The starting design is a helical minibinder of 65 residues that finds no settled position on its target, a bacterial nicotinamidase. Nothing here is measured at the bench: structures and effects on binding alike come from a model.

Target sequence: MKALLIVDLQNDFLPGGALPAPDGKQIIPVVNKLLDRFELVIASKDWHPEDSIHFEKWPLHCLANSEGAAFPAGLEQSKINTVVLKGTRNSDDGYSAFEATNLQLNNYLAENKVDELYICGLTTEYCVKNTVLDALDANYKTYVFRDAVEAVKAKAGDEEKAWQEMQSAGASIVYSEEIRKNA

Starting design, the first parent sequence: MLTFEELAEKMENEEQREAFYRMVEAYRKDPGSSAVAIGISEEMQRLGMKLKVEIHKALKAEAAQ

Predicted complex (target, then binder):
């Protein structure tokens, strides 16, 4: 089975949020088109407690129950089958959807007989990259949508290095137009 | 939530206080910048500043107005 995993497409990672990917809004229409092309759609969210030691390294973002942690209004979220929450504890973790605490993502994927995982979302250099690397380590055939991820672009070179790391680890880079609806 | 004046008073030394006001100025110039926000976090860590969460809360609250 093929599954779509939408990584951290949340208001705080979009323009107007606490840690925006400058071009992040551009992926929303692409992600919406992808929603109908997969029987299983999973989304991850950063979901941090306000007092987390995570914020010793990062500005406050994606606080549990906040508008910053919400999906953007333009996302067709009714088509998402399951939401996984990460970074929910007082620890510096939650850089991968596989670190989710409300649901063990690897067990969930195995129960649904997923063998191909297609990844989109925010941001290329952090949660997208780390989720891709974990998916490969867990032996999923892993695809990343070049036109459905965006970078935070905080440090020169980080975006390009992240693409190189994902490709070197065995991820396939694809475009949304390569995925067809099943008739 | 602490005001910027209250936060400045709680800095442990003059270096931290001067850095705090530079962070406020940098944030005001470009409140939508991840590079600025991450840079502020890195500088606070380098200087051993306390109240990091309170500082980020105050900056975010001002930008929301």
């Amino acid at each position: 089975m093929k599954a779509l995993l939408i990584v951290d497409l949340q208001n705080d990672f979009l323009p107007g949020g606490a840690l925006p990917a400058p071009d992040g809004k551009q992926i929303i229409p692409v992600v919406n088109k992808l929603l109908d092309r997969f029987e299983l759609v999973i989304a991850s969210k950063d979901w941090h407690p306000e007092d987390s030691i995570h914020f010793e390294k990062w500005p406050l973002h994606c606080l549990a129950n906040s508008e910053g942690a919400a999906f953007p209004a333009g996302l067709e979220q009714s088509k998402i089958n399951t939401v996984v929450l990460k970074g929910t504890r007082n620890s510096d973790d939650g850089y991968s959807a596989f670190e989710a605490t409300n649901l063990q993502l690897n067990n969930y994927l195995a129960e649904n007989k997923v063998d191909e995982l297609y990844i989109c979302g925010l941001t290329t250099e952090y949660c997208v990259k780390n989720t891709v690397l974990d998916a490969l380590d867990a032996n999923y055939k892993t695809y990343v949508f070049r036109d459905a991820v965006e970078a935070v672009k905080a440090k020169a070179g980080d975006e390009e290095k992240a693409w190189q790391e994902m490709q070197s680890a065995g991820a396939s880079i694809v475009y949304s137009e390569e995925i067809r609806k099943n008739a | 939530m602490l005001t910027f004046e209250e936060l400045a008073e709680k800095m442990e030394n003059e270096e931290q206080r001067e850095a705090f006001y530079r962070m406020v100025e940098a944030y005001r110039k470009d409140p939508g910048s991840s590079a600025v926000a991450i840079g502020i976090s890195e500088e606070m860590q380098r200087l051993g500043m306390k109240l990091k969460v309170e500082i980020h809360k105050a900056l975010k609250a001002e930008a929301a107005q």

The first variant pairs I38->E with E42->R in binder helix 3 and comes out behind in the prediction. Neither version docks reliably, so contacts cannot explain the drop, and both swaps are discarded.

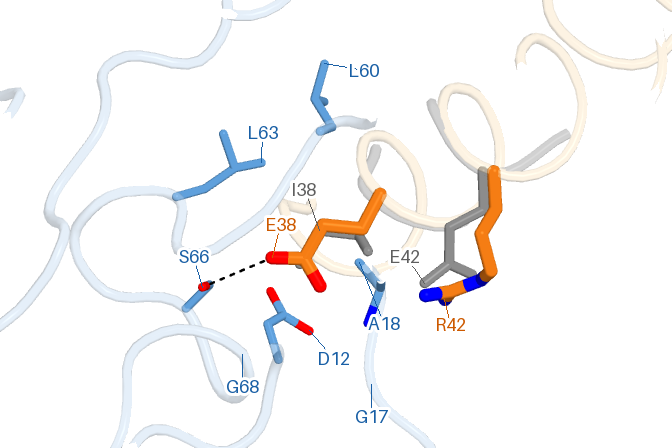
I38->E and E42->R near target D12, A18 and L60, with the old binder overlaid on the new pose (old side chains gray, new ones orange, target residues blue). The close-ups each come from a single predicted structure, whose polar contacts are dashed; the discussion ignores those that don't recur across predictions.

K60->Q, in helix 4, is predicted to stabilize the complex greatly. The binder now takes a defined position, with its Q60 resting against target L60 and hydrogen bonding to that residue's backbone. An amide can both donate and accept hydrogen bonds, which may suit this exposed stretch of loop. The variant becomes the parent sequence.

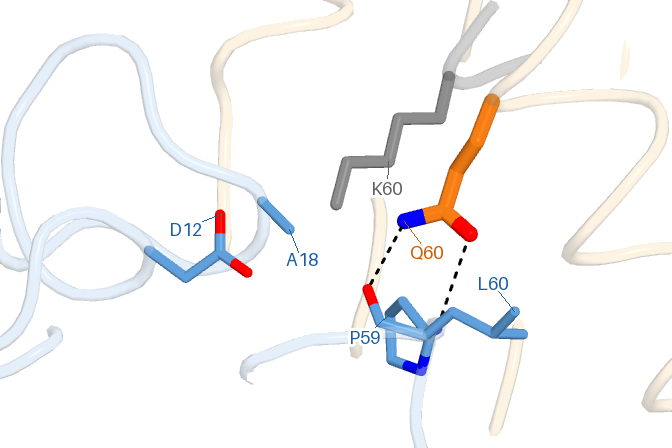
K60->Q beside target D12, A18, P59 and L60.

With Q45->Y and Q60->W, the design scores far below the parent sequence. Binder Q45 only grazes target E56 and K57, whereas binder Q60 makes a backbone hydrogen bond, and with both replaced the placement becomes unreliable. Trading that amide for a bulky ring is a plausible cause, but the swaps are not tested apart. Neither is kept.

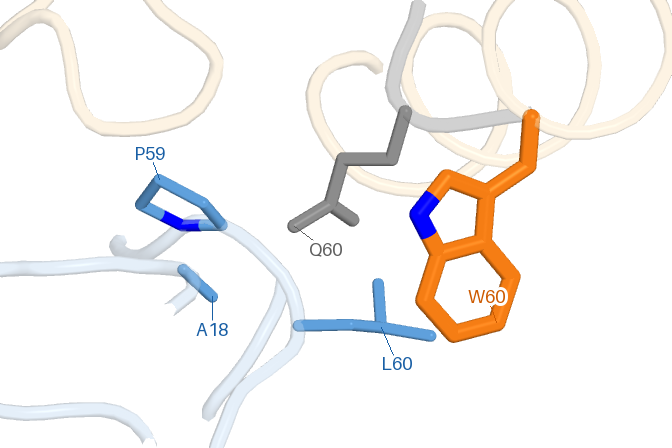
Q60->W near target A18, P59 and L60, with the variant overlaid on the earlier pose.

Combining S34->N and K52->E makes predicted affinity fall sharply. In the parent sequence, binder S34 touches target L19 and hydrogen bonds to the backbone of L19 and P20, while binder K52 lies against target E56. The variant has no dependable binding mode and is dropped. Asparagine may be too large for the serine's site, glutamate may repel target E56, or both.

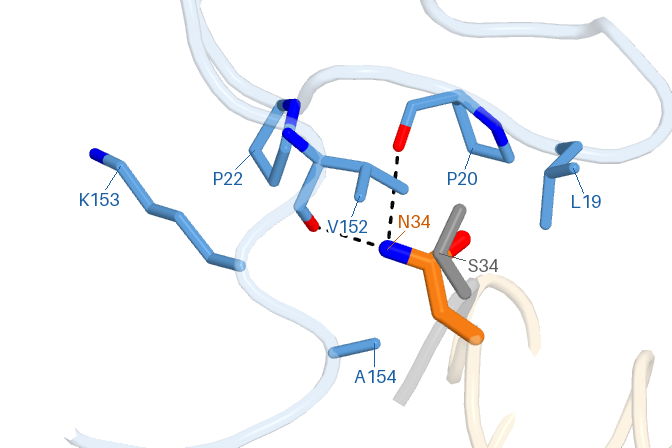
S34->N among target L19, P20, V152 and A154.

Q60->R scores level with the parent sequence. The arginine leaves target L60 to contact A18 and hydrogen bond to the backbone of G16. Elsewhere, binder K52 gains a salt bridge to target E56, while binder S41 loses its bond to the backbone of target K57. Since arginine is tolerated, the earlier gain from replacing lysine probably reflects more than removing a charge. Glutamine stays.

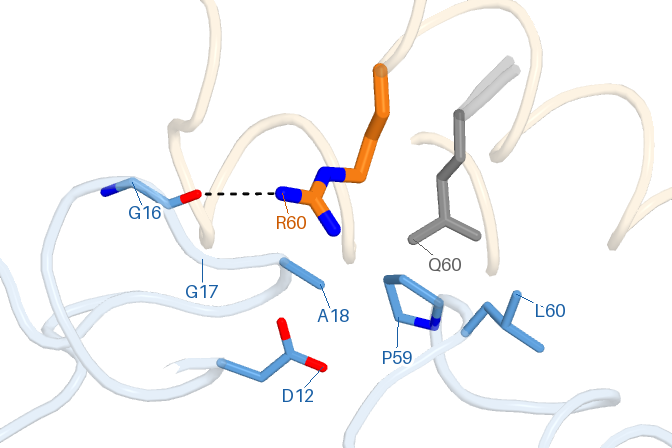
Q60->R with target G16, A18, P59 and L60.

After A35->V, in helix 3, predicted affinity is essentially unchanged. Either side chain touches target A154, and the contacts gained and lost elsewhere appear to cancel. The extra bulk brings no evident benefit, and alanine remains.

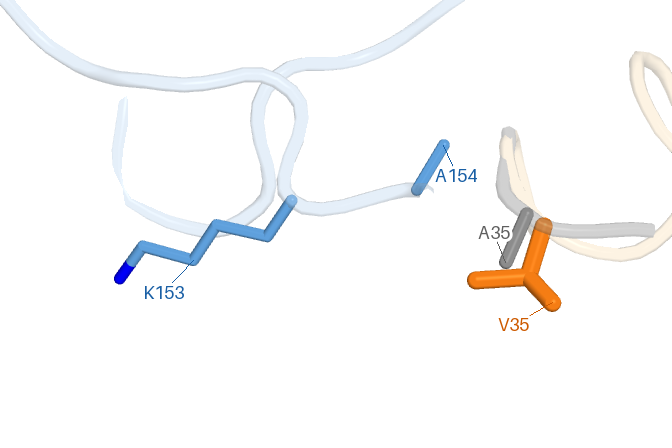
A35->V next to target K153 and A154.

The helix 4 pair H56->K and K57->I is predicted to destabilize the complex. Binder H56 lies against target W58 and P59; the new lysine retains W58 and hydrogen bonds to the backbone of F55, E56 and W58. Isoleucine at binder position 57 still touches target L60 but cannot form the old salt bridge to target E50. That loss, along with a backbone bond lost by binder S34, may outweigh the new bonds, though neither swap can be blamed alone. Both are set aside.

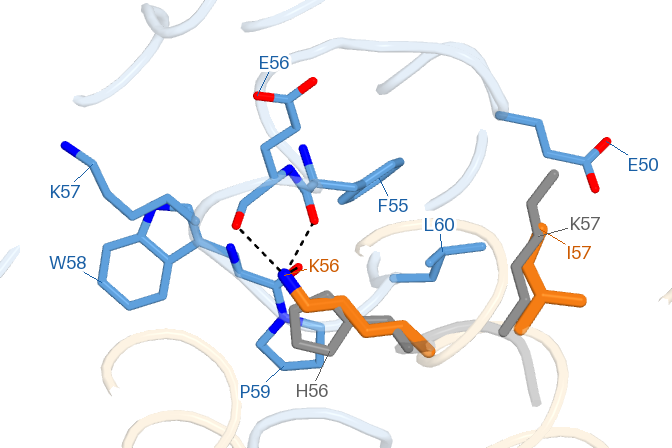
H56->K and K57->I facing target E50, F55, E56, W58, P59 and L60.

S41->Q with Q45->M, both in helix 3, comes out ahead in the prediction. Binder S41 makes a hydrogen bond to the backbone of target K57. The longer glutamine bonds instead to the backbone of target F55 and E56 and lies along K57, W58 and P59. Binder M45 settles against target K57, which the old glutamine only brushes. Better coverage of this short helix and the loop after it probably explains the gain, which belongs to the pair. Both swaps enter the parent sequence.

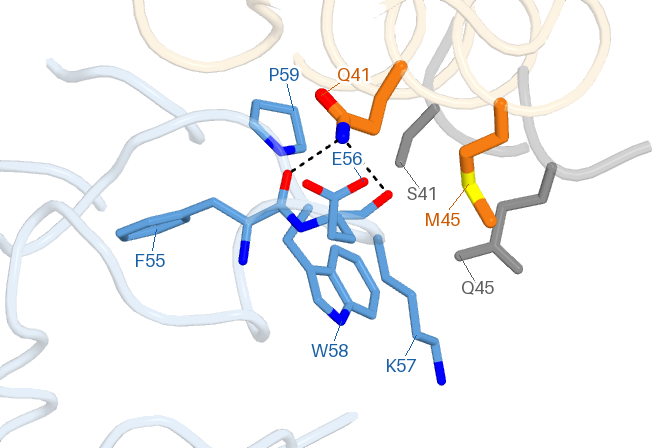
S41->Q and Q45->M along target F55, E56, K57, W58 and P59.

A variant carrying E15->D and M23->L, in helix 2, scores far below the parent sequence. Neither position has a lasting contact with the target before or after, so the contacts do not explain the result. An effect on the binder's own fold is possible. The pair is not carried forward.

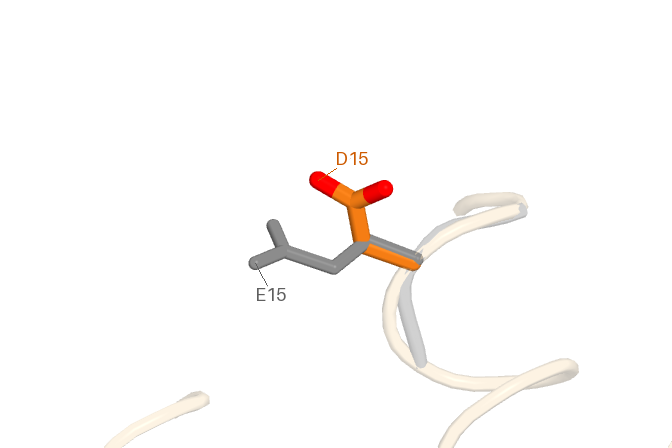
E15->D with the old binder overlaid on the new pose and no target residue near enough to draw.

I38->R is predicted to destabilize the complex severely. Binder I38 nestles among target L19, W58 and P59, and with arginine there the binder no longer docks consistently. A long, charged side chain is probably a poor match for this nonpolar patch, and isoleucine is retained.

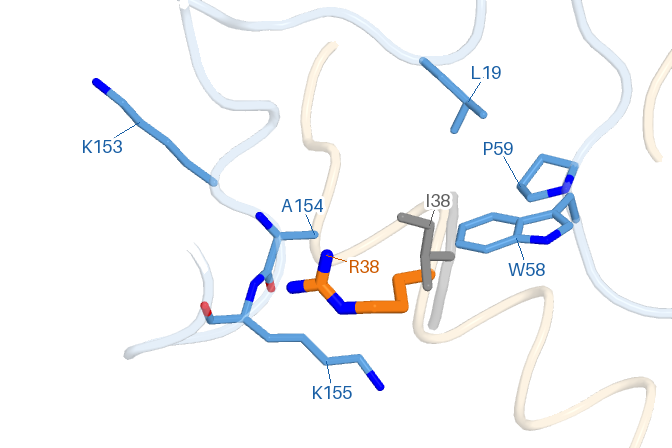
I38->R near target L19, W58, P59 and K155, with the variant overlaid on the earlier pose.

With E42->A, predicted affinity falls. Binder E42 forms a salt bridge from helix 3 to K155 in a target loop, whereas the short, uncharged alanine makes no persistent contact. The charge pair appears to contribute, and glutamate stays.

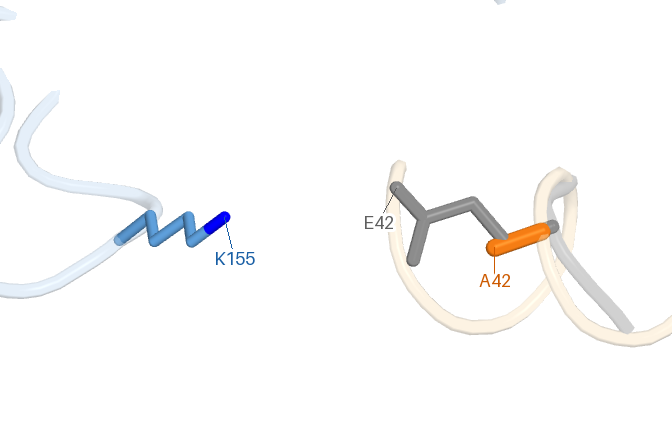
E42->A opposite target K155.

I38->S comes out far behind in the prediction. The isoleucine's contacts with target L19, W58 and P59 give way to an uncertain placement, and the swap is rejected. Because a small polar residue and a large charged one both fare badly, the site seems to need nonpolar bulk.

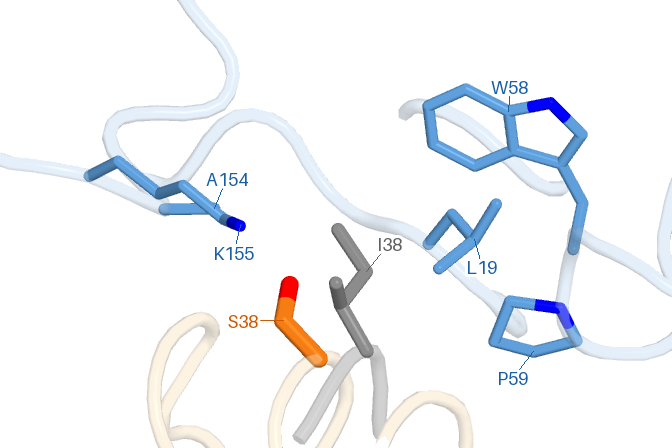
I38->S near target L19, W58 and P59, with the variant overlaid on the earlier pose.

V53->I, in helix 4, scores below the parent sequence. Valine touches both F55 and L60 of the target, while isoleucine keeps only F55. The two are chemically alike, so shape is the likely issue: one extra carbon may spoil a close fit. Valine is kept.

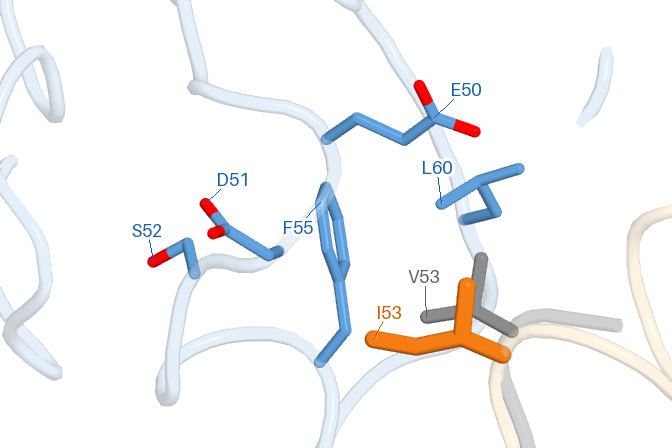
V53->I beside target E50, F55 and L60.

The swap Q41->M lowers predicted affinity. Methionine still lies along target K57, W58 and P59 but gives up the hydrogen bonds to the backbone of F55 and E56. Binder A37 and I38 also lose touch with target P59, and binder V53 with target L60. This suggests that the amide matters beyond the reach of the side chain, and Q41 remains.

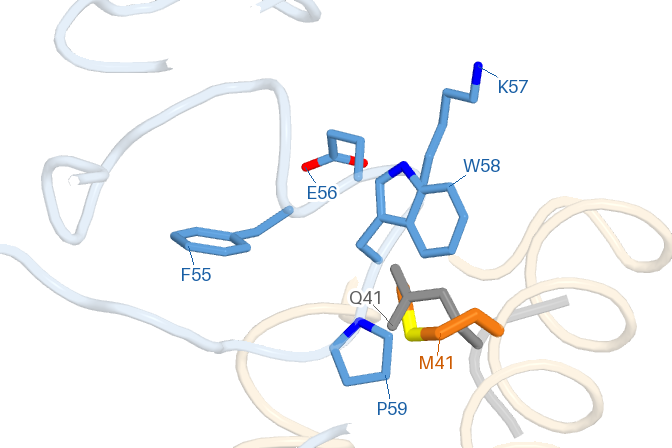
Q41->M against target F55, E56, K57, W58 and P59.

H56->W is predicted to stabilize the complex. In the parent sequence the histidine touches only target P59, while tryptophan spans P59 and L60. Its broad ring probably covers this nonpolar part of the loop well enough to offset the contacts that binder A37 and I38 lose with target P59, and binder K57 with target L60. The swap is kept.

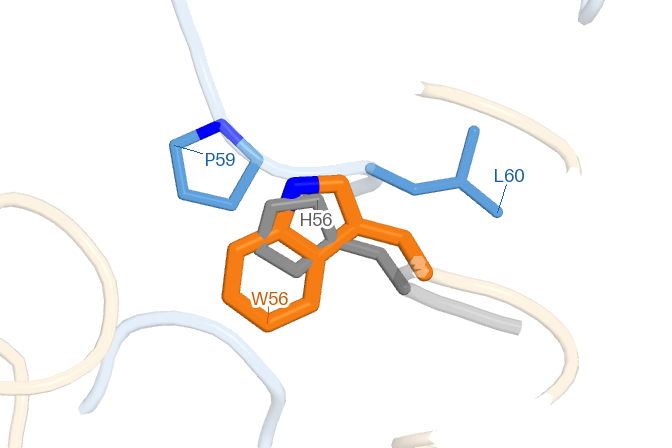
H56->W over target P59 and L60.

The best design overall carries S41->Q, Q45->M, H56->W and K60->Q. It scores far above the starting design, and its interface is predicted with confidence.

Final sequence: MLTFEELAEKMENEEQREAFYRMVEAYRKDPGSSAVAIGIQEEMMRLGMKLKVEIWKALQAEAAQ

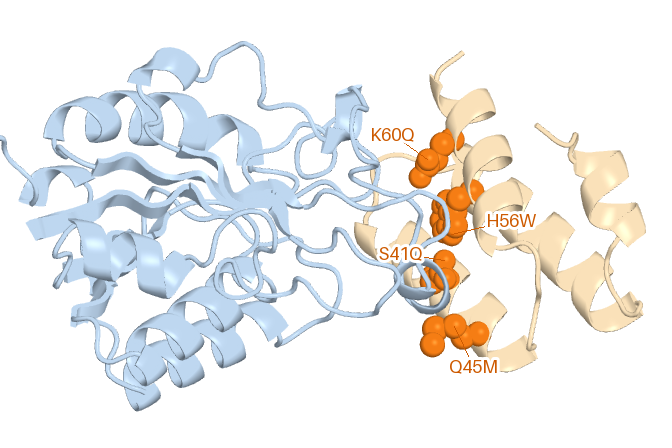
The whole final complex, with the target pale blue, the binder pale orange and side chains that differ from the start as orange spheres.

The predictions favor a binder whose helices 3 and 4 cover the target segment from F55 to L60, combining backbone hydrogen bonds with fitted nonpolar contacts. The bonds come from a small serine at binder position 34, reaching target L19 and P20, and from glutamines at 41, reaching target F55 and E56, and at 60, reaching target L60. Arginine serves about equally at 60 by bonding to another loop.

For nonpolar contact, the favored binder residues are isoleucine at 38 against target L19 and W58, valine at 53 against target F55 and L60, and tryptophan at 56 across target P59 and L60. Alanine or valine suits position 35, and methionine at 45 touches target K57, though its separate contribution is unknown. Binder E42, K52 and K57 supply opposite charges to target K155, E56 and E50, respectively.

The predictions argue against polar or charged residues at binder position 38, enlarging the valine at 53, and removing the amide at 41 or the acid at 42. Paired swaps also suggest caution over replacing binder S34, K52 or K57, placing large aromatics at 45 and 60, and altering helix 2, even at positions with no steady hold on the target.